# Fitting a minibinder to a variant SH3 domain protein from Sebaldella

The site on this Sebaldella variant SH3 domain protein mixes aromatic and aliphatic side chains with acids, lysines and exposed backbone. A binder must cover the greasy parts without stranding polar groups, which pay a price when they lose water and find no new partner.

Target sequence: MKVKVNKKHVSEGNFPLFKAGSTILLKDECNEFFAWYSCEIEGYSTYIHEDYFENGKLTADYNPTELDAESGDILEVLLIKNNWLYCRTQNESYGWIPGDNVKTI

Starting minibinder, 71 residues: MKIIIERYKNYEVLRYIDEDAGITITITIHKIGDNTVIVITIKKRDKDTGIIDETNYLFVLDKDGNIIEVR

Modelled complex:
Amino acid sequence: MKVKVNKKHVSEGNFPLFKAGSTILLKDECNEFFAWYSCEIEGYSTYIHEDYFENGKLTADYNPTELDAESGDILEVLLIKNNWLYCRTQNESYGWIPGDNVKTI
Amino acid sequence: MKIIIERYKNYEVLRYIDEDAGITITITIHKIGDNTVIVITIKKRDKDTGIIDETNYLFVLDKDGNIIEVR
């Protein structure tokens, strides 16, 4: 599925790729995004979806970095987690963007 | 057995939980531009090992409700 950015998105942070088995400290459930939680991983404060952890540990490699995207950019949608889209750019960059910032082509 | 229904601004969540069978089915329905994007996630926990099997489906519908993409 391809989408076009129709509202600029600015990344709030840059994070390393966290490896499966890393310990996470869950904090609060996100109000606007079902099954998303604030958390701490390796000293970084970030967010995580329930599909990436179990029993306080990552079950998969996870990078919570959000995509810097300009209006008009074309993205390949790789997966969707409750209105957050994990996408690949035409320059082979990867990151998360809200569904509210894009439209289907 | 539980059913959860949550509505958000641009998407809905329907979750069915059968604890005895170890099955959770989650359906999310998103409005992205003029299209409806439906994601179905089926999780099953093996009672003996505790291992979770996960299967995902994605459907894209046009504004008339026709399926235009499946994966």

Structures and outcomes alike were computed, not measured, with each effect judged by comparing how predicted interfaces scored. Each design was made from the best one so far, called the parent, and compared with it. Target residues are always labelled as such, and all others belong to the binder.

## Design 1: N10F+E69N

N10, in a loop, hydrogen-bonded to target D100. E69, on strand 6, lay against target M1 and bonded to its backbone. Predicted affinity decreased. F10 rested on target D100 without a hydrogen bond, N69 made no lasting contact, and H30 lost its bond to the backbone of target N83 while gaining contact with target N82. The missing hydrogen bonds probably outweighed the new packing.

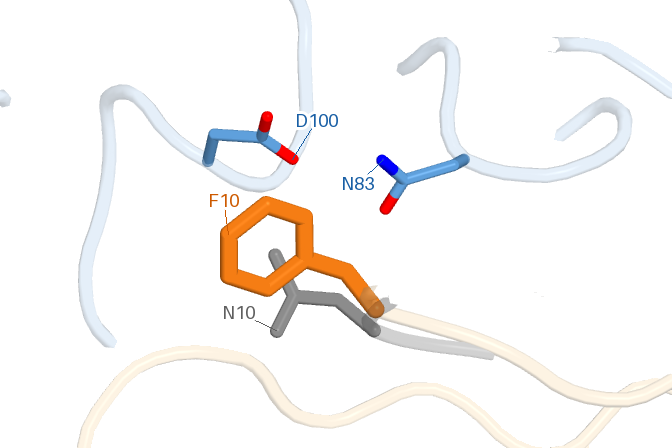
N10F is shown near target N83 and D100, with the old side chain gray, the new one orange and target residues blue. Dashes in these pictures mark polar contacts in a single prediction; only those that persist from model to model count as bonds in the text.

## Design 2: H30S+V60Y

H30, on strand 3, nestled against target I80 and N83 and bonded to the latter's backbone. V60, on strand 5, touched target M1. The pair was predicted to be harmful. Y60 still met target M1, but S30 only grazed target N83, suggesting that serine was too short to replace the histidine ring.

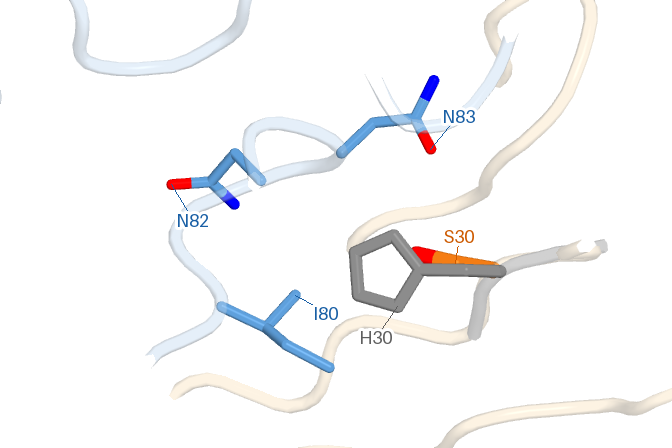
H30S is shown with target I80, N82 and N83.

## Design 3: H30Y+G33E

H30 contacted target I80 and N83, while the loop residue G33 skimmed target V102 and K103. This design was inferior by the score. It could not be placed reliably on the target, so no contacts explain the result. Tyrosine may have been too bulky, or the loop may have needed glycine's flexibility.

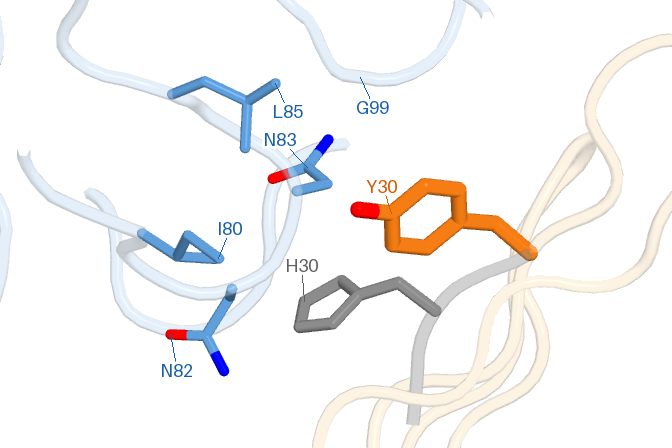
H30Y is shown among target I80, N82, N83, L85 and G99.

## Design 4: Y8E+K43F

The loop residue Y8 lay against target E32 and F34, and K43, on strand 4, formed a salt bridge with target D51. Predicted affinity decreased sharply, and the binding arrangement became uncertain. Adding an acid and removing a base near target acids plausibly spoiled the charge match, although neither substitution was tested alone.

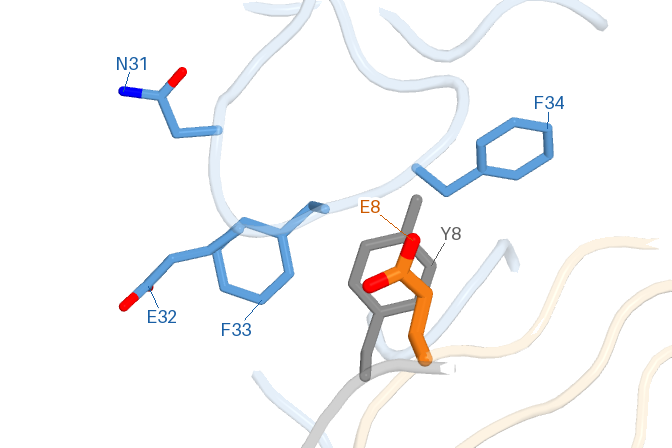
Y8E is shown beside target N31, E32, F33 and F34.

## Design 5: I4Q+Y11F

I4, on strand 1, brushed target F34. Y11, on strand 2, bonded to the backbone of target E32 and F34 and leaned on target N82 and N83. The substitutions were expected to reduce affinity. Both new side chains packed against target F34, and F11 still met target N82 and N83, but the backbone bonds were gone. Phenylalanine lacks only tyrosine's hydroxyl, making that group a likely source of the loss.

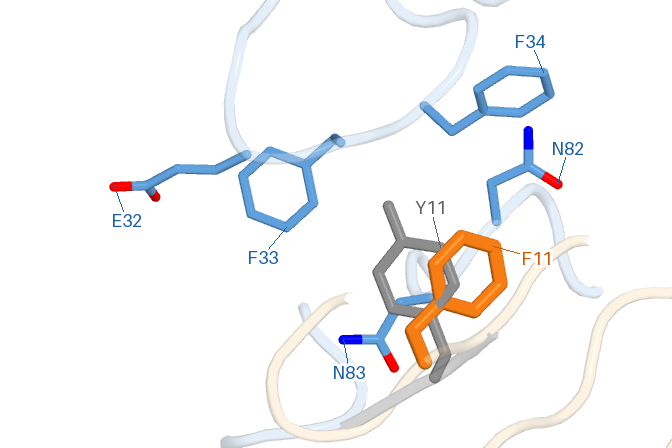
Y11F is shown with target E32, F33, F34, N82 and N83.

## Design 6: E54G+R71Q

Binder E54, on strand 5, sat near the like charge of target D51. R71, on strand 6, bonded to the backbone of target V77. The pair was predicted to be harmless but offered no gain, so the parent stayed. G54 had no persistent contact, and Q71 lightly touched target M1, V77 and L78. Relief from repulsion may have offset the lost bond, or both effects may have been small.

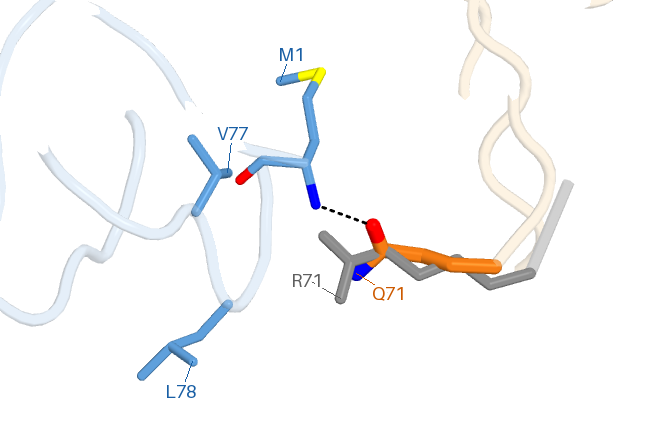
R71Q is shown near target M1, V77 and L78.

## Design 7: I4V+N35Y

I4 made only glancing contact with target F34, while N35, on strand 4, touched and hydrogen-bonded to target T104. Predicted affinity increased, and this design became the parent. V4 settled against target F34, and Y35 lay on target T104 without the hydrogen bond. Better packing at either position may explain the gain, which came even though I32 lost contact with target V102, K103 and T104.

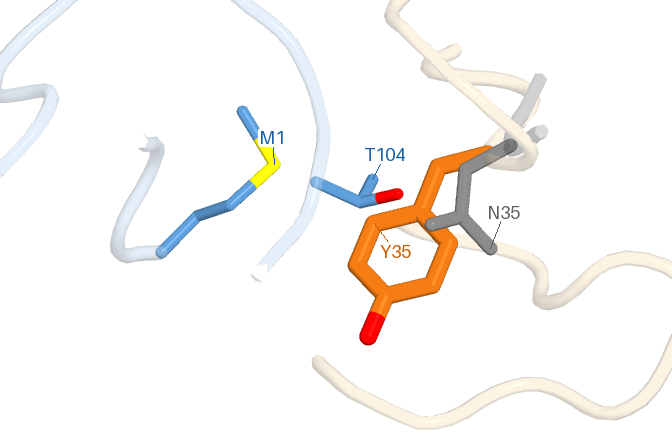
N35Y is shown with target M1 and T104.

## Design 8: V4K+N10D

In the new parent, V4 rested on target F34 and N10 still bonded to target D100. The design was inferior by the score. K4 scarcely reached target F34, and D10 placed a negative charge beside target D100. Weaker packing and repulsion probably both counted against it, despite a new contact between Y35 and target M1.

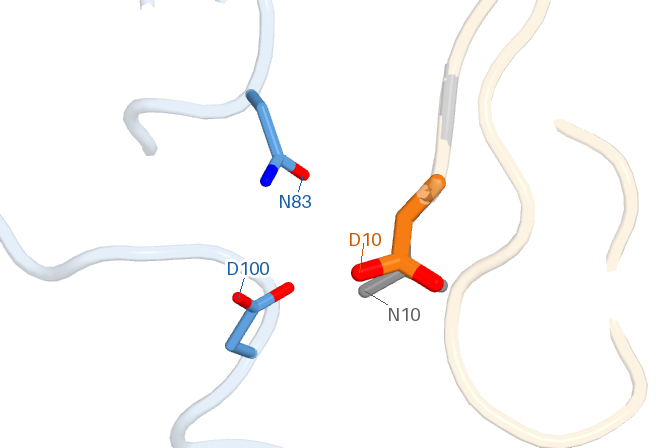
N10D is shown beside target N83 and D100.

## Design 9: K43N+R71M

K43 lay against target D51 in a salt bridge, and R71 bonded to the backbone of target V77 and L78. The combination was predicted to be very harmful, and no dependable binding geometry emerged. Replacing R71 had been tolerated in design 6, whereas both designs lacking K43 fared very poorly. That casts suspicion on losing the lysine, though methionine also lacks the hydrogen-bonding ability that glutamine retained.

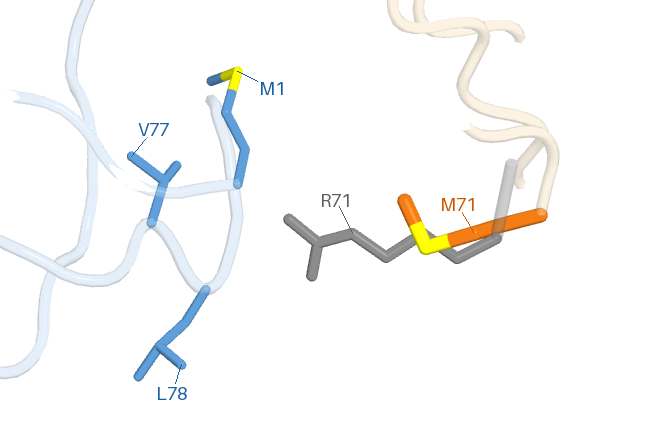
R71M is shown near target M1, V77 and L78, with the variant laid onto the parent's pose.

## Design 10: N10D+R45K

N10 bonded to target D100, and R45, on strand 4, formed a salt bridge with target E54. A large decrease in predicted affinity followed. D10 again faced a like charge, and K45 found no steady partner. The drop exceeded that of design 8, which shared N10D, suggesting that lysine could not match arginine's reach and branched hydrogen-bonding group.

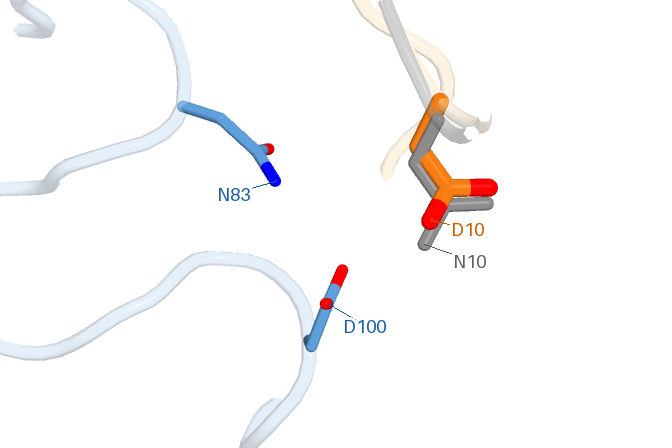
N10D is shown with target N83 and D100.

## Design 11: V37H+E54V

V37, on strand 4, touched target M1 and I80, while binder E54 remained close to target D51. This design was far inferior by the score, and its position on the target was unresolved. Since design 6 had tolerated losing the acid, a larger, polar histidine against hydrophobic neighbours was a plausible cause. A penalty from V54 could not be excluded.

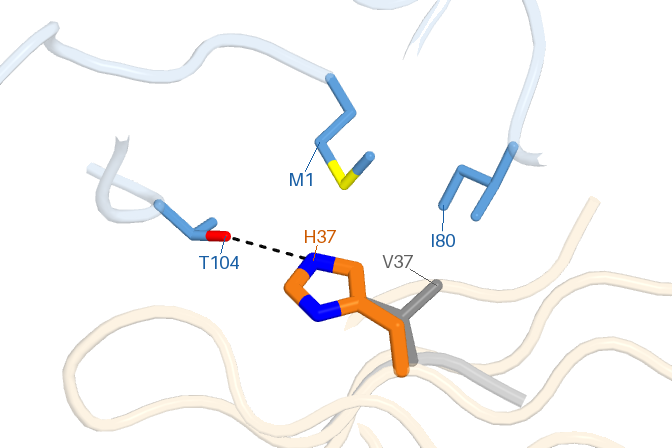
V37H is shown among target M1, I80 and T104.

## Design 12: E6M+Y8R

E6, on strand 1, contacted target F34, and Y8 covered target E32 and F34. These substitutions were expected to reduce affinity. M6 kept its contact, but R8 exchanged the tyrosine's packing for a bond to the backbone of target N31. Although Y11 gained contact with target F34, the lost aromatic ring apparently mattered more.

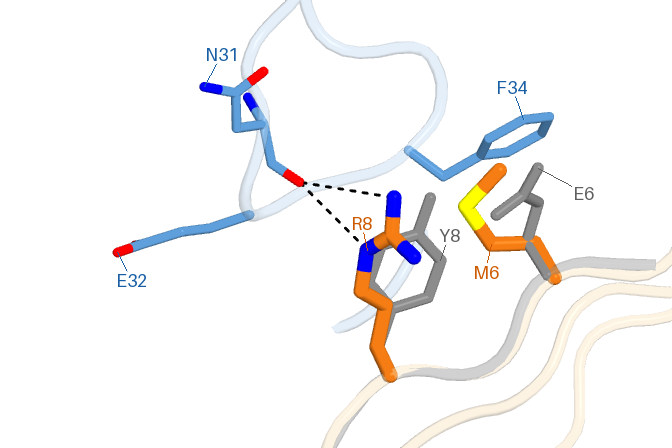
Y8R and E6M are shown with target N31, E32 and F34.

## Design 13: N10H+D34A

N10 bonded to target D100, and the loop residue D34 made a backbone hydrogen bond with target T104. Predicted affinity decreased. A34 preserved the backbone bond, while H10 touched target D100 without bonding to it. Every replacement of N10 lost that bond and came in an inferior design, which suggests a preference for asparagine, although each had a companion substitution.

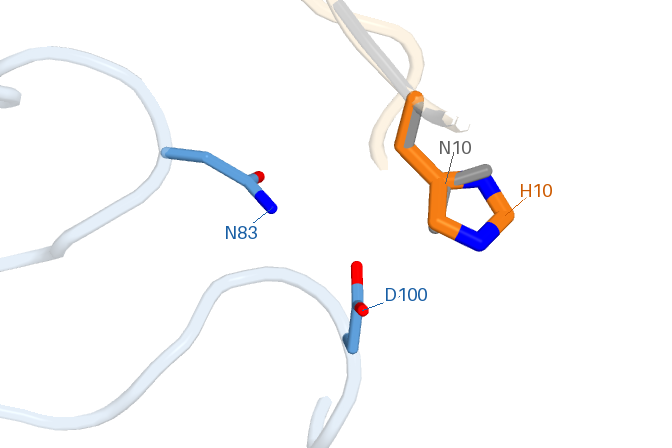
N10H is shown near target N83 and D100.

## Design 14: T28V+D34E

T28, on strand 3, grazed target N82, and D34 held its backbone bond with target T104. The pair was predicted to be helpful and was carried forward. V28 packed against target N82, whereas E34 only brushed target T104. Valine has a methyl in place of threonine's hydroxyl, and its closer contact may have outweighed the lost bond, but the two effects were not separated.

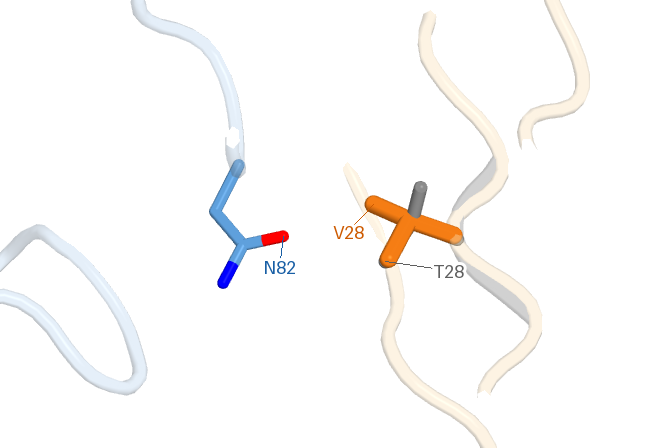
T28V is shown beside target N82.

## Design 15: E54L+L61F

Binder E54 formed a salt bridge with target K81 but still sat near the like charge of target D51. L61, also on strand 5, had no lasting target contact. The design was superior by the score and became the parent. L54 rested against target D51, and K43 moved its salt bridge from target D51 to target E54. Leucine may have removed repulsion while adding packing that glycine could not supply, and the earlier valine was hard to judge alongside V37H. F61 made no steady contact, so the interface does not explain any contribution from it.

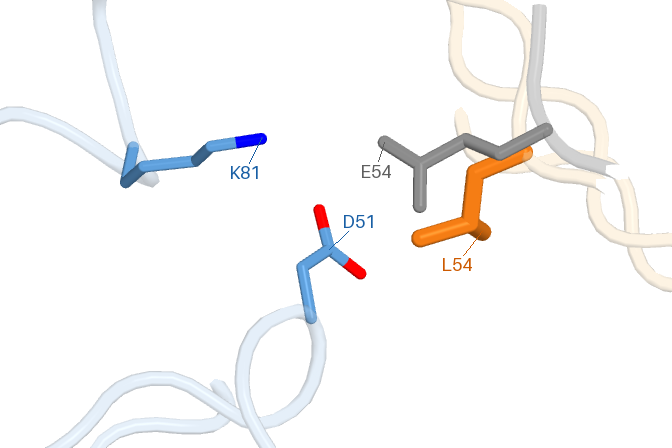
E54L is shown with target D51 and K81.

## Design 16: R7K+N56T

R7, on strand 1, had no stable partner on the target, and N56, on strand 5, skimmed target D51 and K81. Predicted affinity was essentially unchanged, and the parent was retained. K7 stayed unengaged and T56 only grazed target K81, consistent with both positions being peripheral.

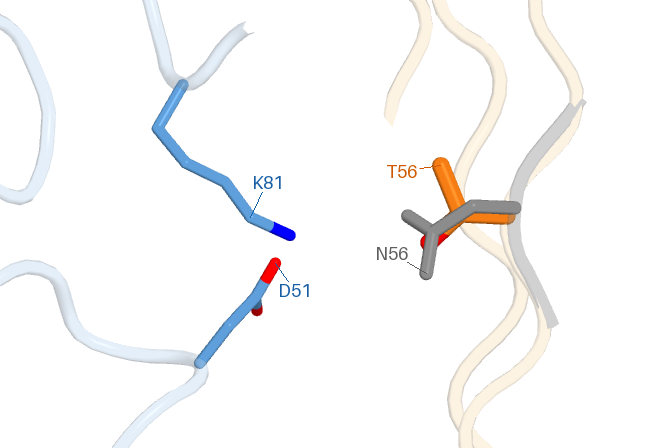
N56T is shown near target D51 and K81.

## The resulting binder

Design 15 was the best overall. It carried I4V+T28V+D34E+N35Y+E54L+L61F, was far superior to the starting design by the score, and had a confidently predicted interface.

Final sequence: MKIVIERYKNYEVLRYIDEDAGITITIVIHKIGEYTVIVITIKKRDKDTGIIDLTNYLFVFDKDGNIIEVR

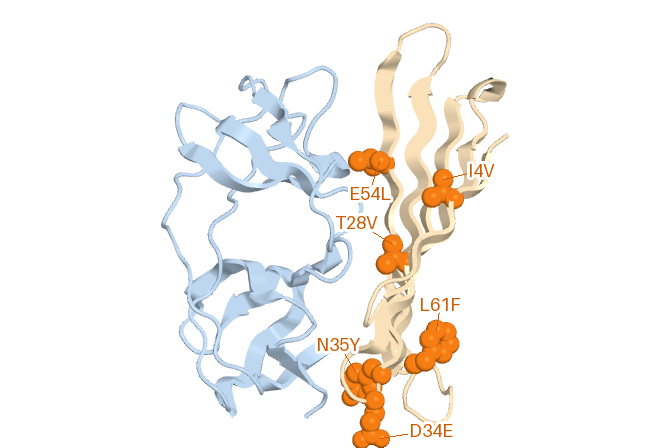
The whole final complex is shown with the target pale blue, the binder pale orange and side chains that differ from the start as orange spheres.

## What this target wants from a binder

The predictions favored surrounding target F34 with Y8, V13, E6 and R15, while Y11 used its hydroxyl to bond to the nearby target backbone. Hydrophobic V37, V39, L58 and V60 covered target M1 and I80. H30 combined packing with a backbone bond at target N83, and E69 and R71 engaged further exposed target backbone.

At the target's acids, the predictions favored a neutral donor, N10, for target D100, and the bases K43 and R45 for target E54. Gains accompanied packing by valine at 4 and 28, tyrosine at 35 and leucine at 54, though each arrived in a pair and the V4 contact did not persist in the final model.

The predictions argued against placing acids beside target acids, removing the ring at 8 or the hydroxyl at 11, shrinking or enlarging H30, putting a bulky polar residue at 37, and replacing the bases at 43 and 45. These cautions also rest on paired substitutions. Overall, the favored designs added packing while keeping N10, Y11, H30 and both bases in place.